User: The target is lipoyl synthase from an unclassified Actinomycetota bacterium, possibly just one domain: MVKTGFMVGLGETADEVDALLDRLAEVGVDVVTIGQYLRPSSRHLPVVEYVPPQVFAGYASYGEELGLVVVSGPFVRSSFEAEAAYRQALRRKGWGACS

The starting antibody Fv, numbered sequentially along each chain, is: VH: DVQLQESGPSLVKPSQTLSLTCSVTGDSITSDYWSWIRKFPGNRLEYMGYVNYKGRTYYNPSLKSRISITRDTSKNQYYLDLNSVTTEDTATYYCANLKKGYWGQGTLVTVSA VL: DIVLTQSPATLSVTPGNSVSLSCRASQSVASSLHWYQQKSHESPRLLIKAASTLMSGIPSRFSGSGSGTDFTLSINSVETEDFGMYFCQQGYGRLKTFGGGTKLEIK

Backbone model:
Amino acid sequence: MVKTGFMVGLGETADEVDALLDRLAEVGVDVVTIGQYLRPSSRHLPVVEYVPPQVFAGYASYGEELGLVVVSGPFVRSSFEAEAAYRQALRRKGWGACS
Amino acid sequence: DVQLQESGPSLVKPSQTLSLTCSVTGDSITSDYWSWIRKFPGNRLEYMGYVNYKGRTYYNPSLKSRISITRDTSKNQYYLDLNSVTTEDTATYYCANLKKGYWGQGTLVTVSA
Amino acid sequence: DIVLTQSPATLSVTPGNSVSLSCRASQSVASSLHWYQQKSHESPRLLIKAASTLMSGIPSRFSGSGSGTDFTLSINSVETEDFGMYFCQQGYGRLKTFGGGTKLEIK
């Protein structure tokens, strides 16, 4: 089970995010989290935009067509959400069926 | 450098399928995104869709039930099929790589009985 | 759909004068706004990529500015070869959309 995540709202386009998801699927990632970049301090890059929820949903749909489990949304952060996505990946791949 | 050339019929009857070919030289269609765009009378441009380096497609939702974009990597060509055309599909059709700014010359397709 | 509104629809100018063309998006497109020129019977020509990046071979009298929803194409000292149609295009979403165009014509 390989997991990774990234943040959006730094000026990227849908095609750039799709290309990243393609690469992640190609290298064998199973679970991807996508969250909203929030500026930690004035020393860090500014938020270019607050990405609408339906755009996050579009990224999830794209990744699912690739066989990824994608957890995306403006408040996606934690390993708890990664655990839920992991359980979903098990169901999709047929790994975790307990009889 | 990179050249794109549209080819296909200039006249199509209503209810038929409009089929066009884009021939690409100087770059491989197995890299990047390759699009179809059309320009209606009155200068309105409409993005139709793409096929990308993985062979994946995206279609304009307004066309989704009627459009198909395919490719033949051995010929370095990609194709547009638009089903069930009406006179409202009369336009100049372009193939393009939008990221690099490459456009074909365009081909006028008239839909008429 | 992200709607791009260009204004004015027609802009008349005497060669040598400077002009600015406006493109406004119905929602933020970040910096993914591109400018094209299209002359009669020609294919669109990409002038400015990503709001402000001038394409190779395009004269330096062209410049682009803006981000988010409001974008401007500027032409300093318009030359006779510059007359024609100008379109903006957003590449932020998967569905690319174009503005309705501004016709730049001789005054």
């Amino acid at each position: 089970m390989v997991k990774t995540g990234f943040m959006v709202g730094l000026g990227e386009t849908a095609d750039e995010v799709d290309a990243l998801l393609d690469r992640l699927a190609e290298v064998g990632v199973d679970v991807v989290t996508i969250g909203q970049y929030l500026r930690p301090s004035s020393r860090h890059l500014p938020v270019v935009e607050y990405v609408p929820p339906q755009v996050f949903a579009g990224y999830a749909s794209y990744g699912e067509e690739l066989g990824l489990v994608v957890v995306s949304g403006p408040f996606v952060r934690s390993s708890f959400e990664a655990e839920a996505a992991y359980r979903q990946a098990l169901r999709r791949k047929g790994w975790g069926a307990c009889s | 450098d990179v050249q794109l050339q549209e080819s296909g019929p200039s006249l199509v009857k209503p209810s038929q399928t409009l089929s066009l070919t884009c021939s690409v030289t100087g770059d491989s269609i197995t890299s990047d995104y390759w699009s179809w765009i059309r320009k209606f009378p009155g200068n309105r441009l409409e993005y139709m869709g793409y096929v990308n380096y993985k062979g994946r497609t995206y279609y304009n939702p307004s066309l989704k039930s009627r459009i198909s974009i395919t490719r033949d990597t051995s010929k370095n060509q990609y194709y547009l099929d638009l089903n069930s055309v009406t006179t409202e599909d009369t336009a100049t059709y372009y193939c393009a790589n939008l990221k690099k700014g490459y456009w074909g010359q365009g081909t006028l397709v008239t839909v008429s009985a | 759909d992200i709607v791009l509104t260009q204004s004015p629809a027609t802009l008349s100018v005497t060669p040598g004068n400077s002009v600015s063309l406006s493109c406004r998006a119905s929602q933020s497109v970040a910096s993914s706004l591109h400018w094209y020129q299209q002359k009669s019977h020609e294919s669109p020509r990409l002038l400015i990529k990503a709001a402000s990046t001038l394409m190779s071979g395009i004269p330096s009298r062209f410049s682009g500015s803006g981000s988010g929803t409001d974008f401007t194409l500027s032409i300093n000292s318009v030359e006779t070869e510059d007359f024609g149609m100008y379109f903006c295009q957003q590449g932020y979403g998967r569905l690319k959309t174009f503005g309705g165009g501004t016709k730049l014509e001789i005054k």

Advisor: All structures and outcomes here are computational predictions, not assay results.

User: VL Y92, in CDR-L3, contacts target E49 and hydrogen-bonds to A14, backbone to backbone. Does Y92→K weaken predicted binding?

Advisor: Not weaker, just equivalent, so the start remains the working design. Lysine keeps the A14 bond, salt-bridges E49 and hydrogen-bonds to the E12 backbone, apparently an even trade for the ring.

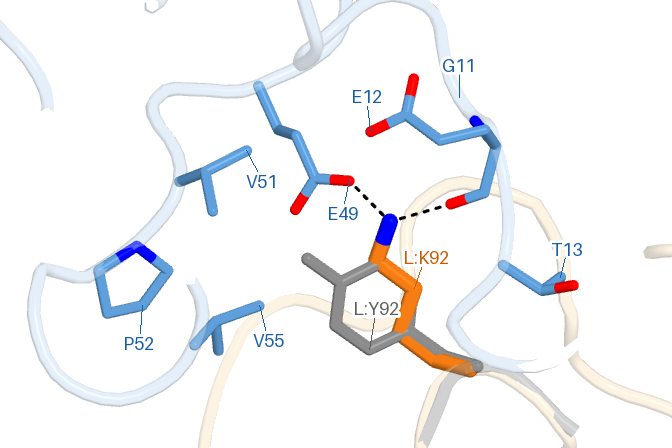
VL Y92→K near target E12 and E49, with the old side chain gray, the new orange and target residues blue. Here and below, any dashes link polar atoms that lie close in one sampled model; the description keeps to bonds found in a majority of the models.

User: VL R94 salt-bridges target D18, hydrogen-bonds to the G58 backbone and rests against Y62. Is R94→Q predicted to bind more strongly?

Advisor: No, it appears to bind far more weakly, with no reliable pose. Shorter, neutral glutamine probably cannot span those helical residues.

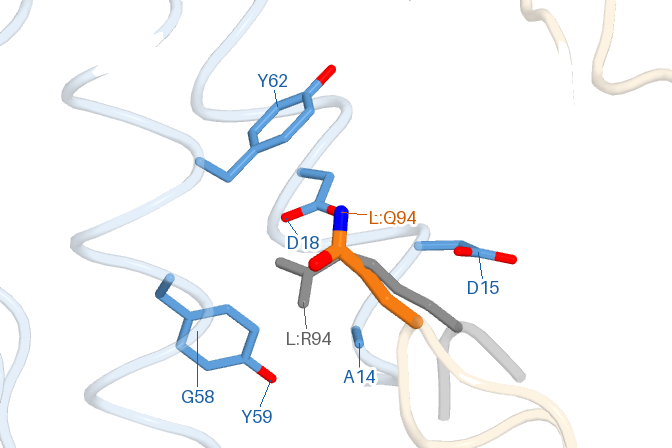
VL R94→Q near target D18, G58 and Y62.

User: VL S32, in CDR-L1, grazes target T13. Does S32→M cost any predicted binding?

Advisor: Yes, binding is lost. Methionine lies against T13, but its bulk may crowd that loop.

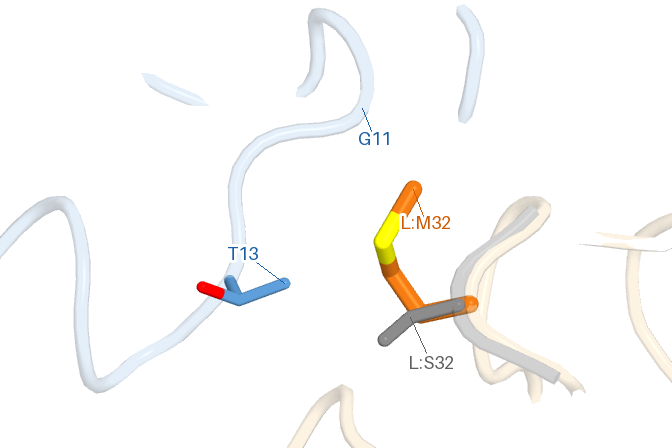
VL S32→M near target G11 and T13.

User: VH Y33 rests on target D15, VH Y50 brushes D15 and D18, and VL Y92 holds A14 and E49. How does VH Y33→H/VH Y50→I/VL Y92→F compare with the working design?

Advisor: Much worse in the prediction, with no dependable pose. Three tyrosine hydroxyls disappear together, so no single mutation can be blamed.

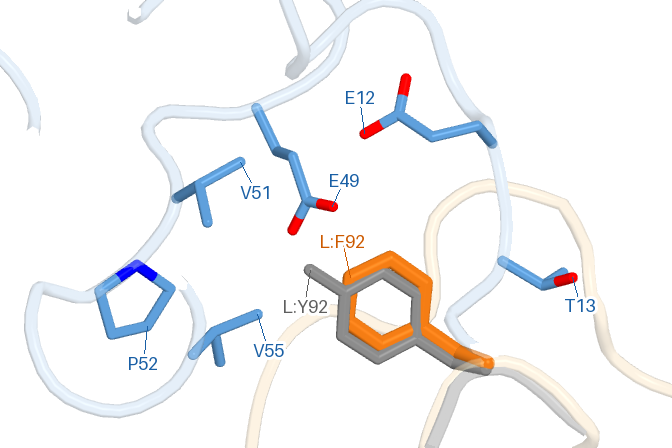
VL Y92→F overlaid on the working design's pose, near target T13 and E49.

User: Is VL R94→I, replacing the arginine that touches target D18, G58 and Y62, bad news for predicted binding?

Advisor: Yes, very bad news: the model finds no convincing complex. Isoleucine is short and cannot hydrogen-bond to D18, so hydrophobicity alone seems insufficient.

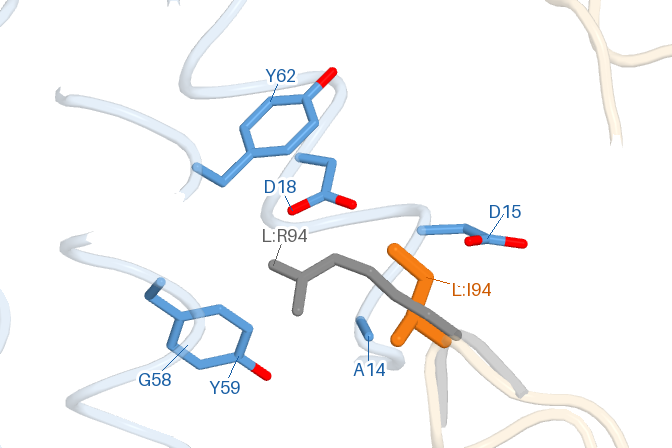
VL R94→I overlaid on the working design's pose, near target D18 and Y62.

User: Does VL R94→W, at that same site, make a weaker binder in the model?

Advisor: Not weaker; stronger, in fact, and this mutant becomes the working design. Tryptophan lies against target A14, D18, V55, G58 and Y59 and hydrogen-bonds to D18. VH R56 switches its salt bridge from E65 to D18, and VL Y92 gains contact with T13. The broad indole probably fills the space between helices while retaining a hydrogen-bond donor, as arginine has.

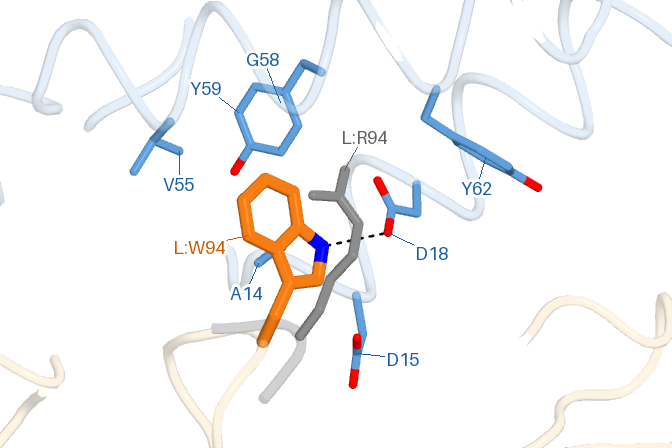
VL R94→W among target A14, D18, V55, G58 and Y59.

User: VL Y92 now touches target E12, T13, A14 and E49. Is Y92→K predicted to bind more strongly here?

Advisor: No, it appears comparable and is set aside. The E12 backbone bond and E49 salt bridge seem to offset the lost packing.

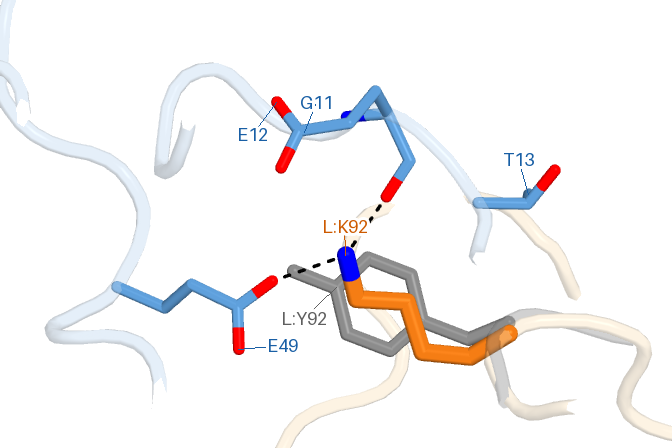
VL Y92→K near target E12, T13 and E49.

User: In CDR-H2, VH Y53 hydrogen-bonds to target D22, while N52 and Y58 make no lasting contact. Does VH N52→S/Y53→P/Y58→H cost predicted binding?

Advisor: Yes, a great deal, and the pose becomes uncertain. Proline cannot donate that hydrogen bond and may distort the loop, but the three effects are inseparable.

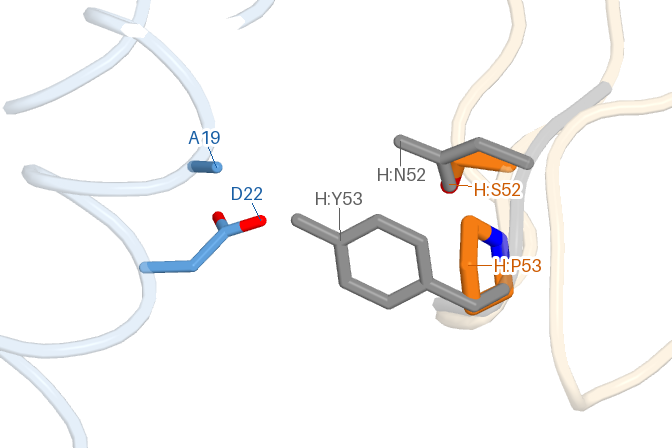
VH Y53→P and N52→S overlaid on the working design's pose, near target A19 and D22.

User: VH R56, also in CDR-H2, salt-bridges target D18 and leans on Y62. Is R56→K predicted to be better, worse or the same?

Advisor: Far worse, with no trustworthy pose. Charge alone seems inadequate; arginine's reach and flat guanidinium group may matter.

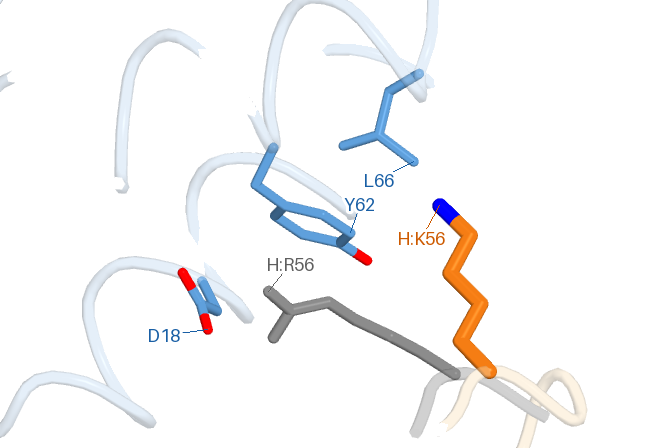
VH R56→K overlaid on the working design's pose, near target D18 and Y62.

User: VL L95 has no stable target contact. Is L95→Q bad news for predicted binding?

Advisor: Neither good nor bad, so leucine stays. Glutamine also makes no lasting contact, which likely explains the tolerance.

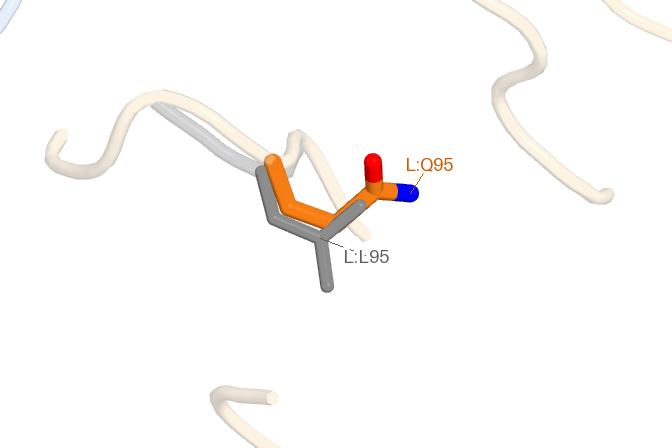
VL L95→Q, with no target residue close enough to draw.

User: Does VH R56→F, replacing the arginine at target D18 and Y62, weaken modelled binding?

Advisor: Yes, greatly. Phenylalanine contacts Y62, E65 and L66, and VH N52 gains a hydrogen bond to Y62. That packing apparently cannot replace arginine's pairing with an acid.

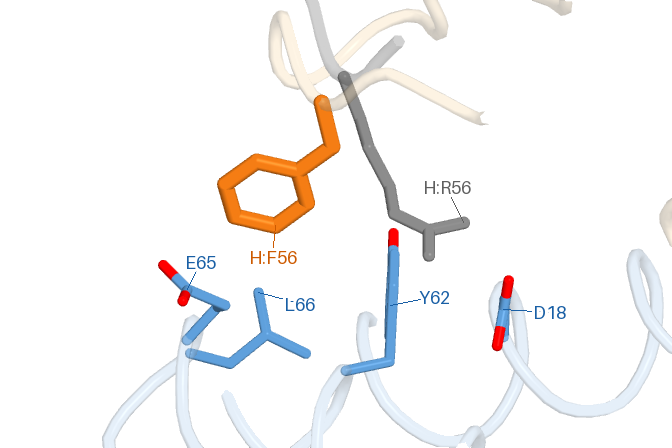
VH R56→F near target D18, Y62, E65 and L66.

User: Is VH R56→A, trimming that same side chain, predicted to bind more strongly?

Advisor: No, far more weakly. Alanine holds neither D18 nor Y62. Together, the three replacements suggest this site needs both charge and arginine's shape.

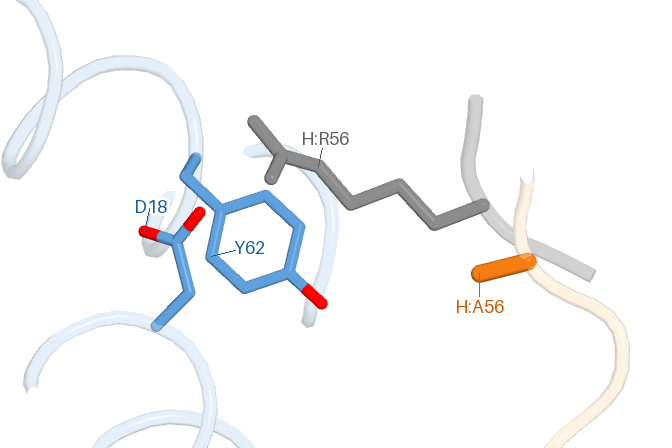
VH R56→A near target D18 and Y62.

User: VL G91, in CDR-L3, only skims target T13. Does G91→D cost any predicted binding?

Advisor: No, it gains binding and joins the working design. Aspartate still only skims T13, so its own contacts do not explain the gain. Elsewhere, VH K54 picks up a salt bridge to target D22.

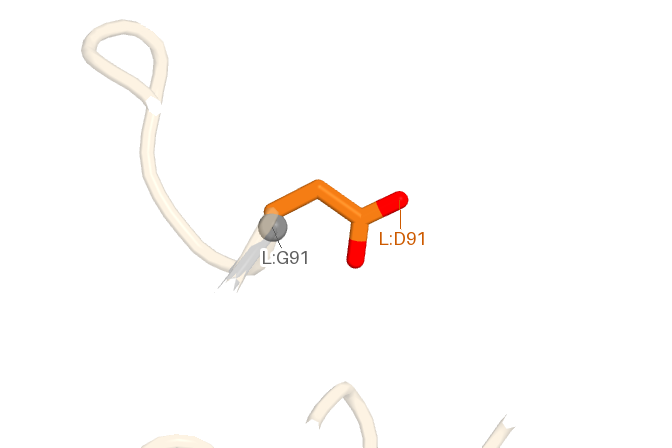
VL G91→D, with no target residue close enough to draw.

User: VH Y33, in CDR-H1, sits against target D15. Where does Y33→R stand in the predictions?

Advisor: Worse, although arginine keeps that contact and adds a salt bridge to D15. VH K54 trades D22 for E26, and VH R56 gains a bridge to E65. VL K96 pairs with D15 from the start, so another cation may be worth less than the ring.

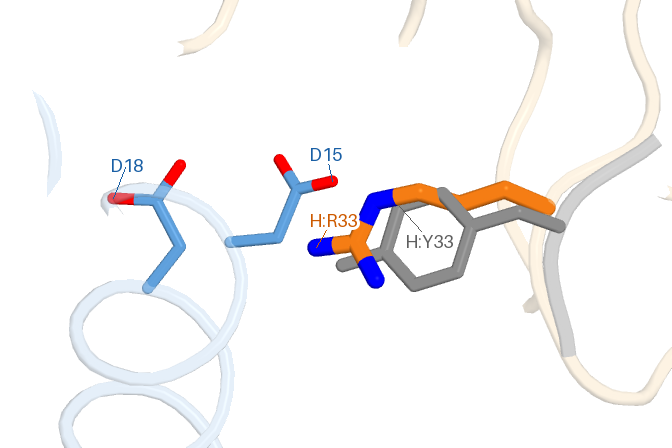
VH Y33→R near target D15 and D18.

User: VL Y92 now reaches target G11 as well as E12, T13, A14 and E49. Is Y92→K bad news for predicted binding?

Advisor: Neither good nor bad, and tyrosine stays. Lysine again bonds to the E12 and A14 backbones and pairs with E49, seemingly matching the ring's contribution.

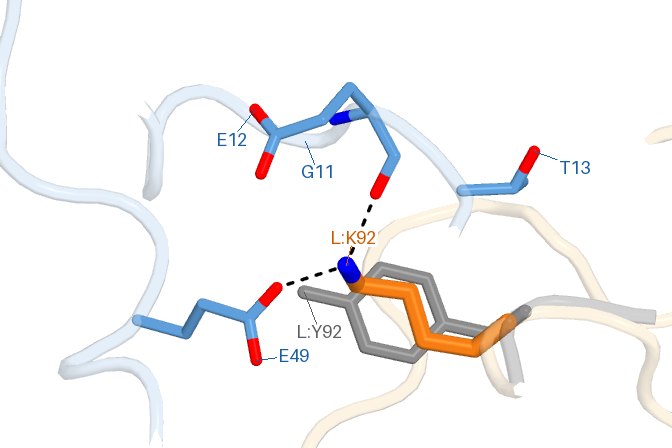
VL Y92→K near target G11, E12, T13 and E49.

User: VH Y53 hydrogen-bonds to target D22. Does Y53→R weaken predicted binding?

Advisor: Not weaker, just equivalent, so it is not kept. Arginine salt-bridges D22 and E26, while VH K54 shifts from D22 to E26. VH N52 gains a bond to Y62 and VH R56 a bridge to E65. These exposed pairings may be largely interchangeable.

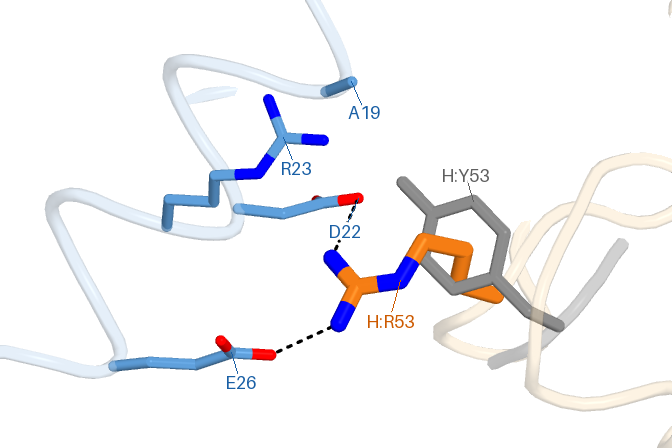
VH Y53→R near target D22 and E26.

User: VH Y53 and K54 both grip target D22, and VL Y92 covers G11 through A14 and E49. Is VH Y53→I/VH K54→S/VL Y92→R predicted to bind more strongly?

Advisor: No, more weakly. Isoleucine loses contact, serine offers D22 just a hydrogen bond, and VH R56 leaves D18 for E65. VL R92 bonds much as lysine does. The looser hold on D22 is a plausible cause, though no mutation is isolated.

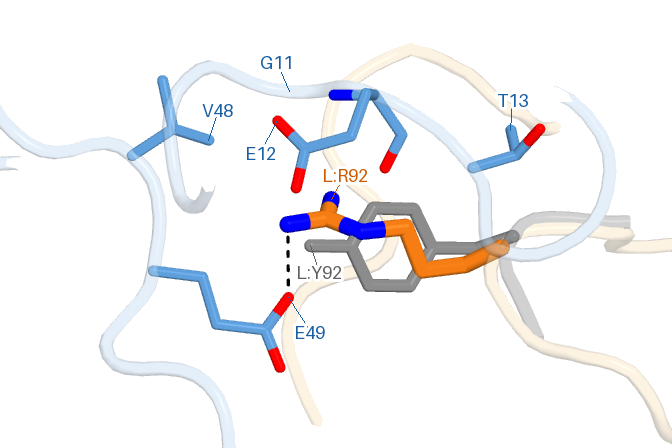
VL Y92→R near target G11, E12 and E49.

User: VL S31 makes no lasting contact, Y92 touches target G11 through A14 and E49, and G93 brushes A14. Does VL S31→N/Y92→K/G93→L cost predicted binding?

Advisor: No, it gains binding, and all three are kept. Leucine meets target V55, lysine engages E12, A14 and E49, and asparagine has no stable contact. VL A30 loses touch with G11. Since Y92→K alone is neutral, the hydrophobic contact with V55 is an appealing explanation, but N31 or the combination could be responsible.

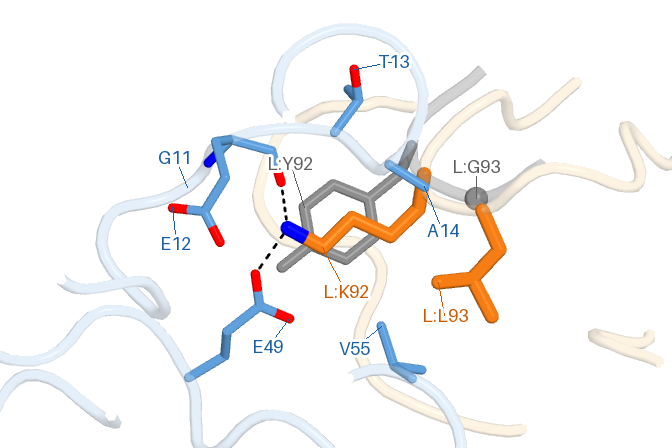
VL Y92→K and G93→L near target E12, A14, E49 and V55.

User: Which design comes out best, and what does this target want?

Advisor: The best carries VL S31→N/G91→D/Y92→K/G93→L/R94→W and has a confident pose, with predicted binding far better than the start: VH: DVQLQESGPSLVKPSQTLSLTCSVTGDSITSDYWSWIRKFPGNRLEYMGYVNYKGRTYYNPSLKSRISITRDTSKNQYYLDLNSVTTEDTATYYCANLKKGYWGQGTLVTVSA VL: DIVLTQSPATLSVTPGNSVSLSCRASQSVANSLHWYQQKSHESPRLLIKAASTLMSGIPSRFSGSGSGTDFTLSINSVETEDFGMYFCQQDKLWLKTFGGGTKLEIK

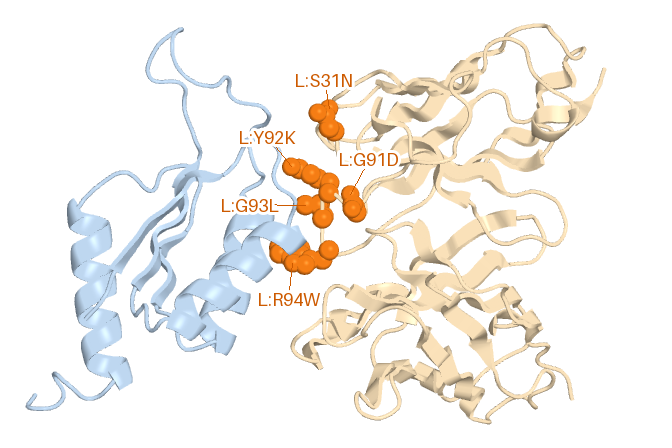
The final complex, with the target pale blue, the binder pale orange and side chains differing from the start as orange spheres.

The predictions favor a large, flat hydrogen-bond donor at VL 94, best of all tryptophan, between target D18 and the V55–Y59 stretch. VL 92 accepts tyrosine or lysine, each engaging E49 and the A14 backbone. Aspartate helps at VL 91 for unclear reasons, and leucine at VL 93 is supported only in combination.

They also favor arginine at VH 56 against Y62, even though its D18 bridge is absent from the final model. Around the target's acidic helix, the preferred arrangement has VH Y33 and VL K96 at D15, with VH K54 and either tyrosine or arginine at VH 53 facing D22.

They argue against glutamine or isoleucine at VL 94, methionine at VL 32, arginine at VH 33 and replacing VH R56. Extra salt bridges alone do not improve predicted binding, even on this acidic surface.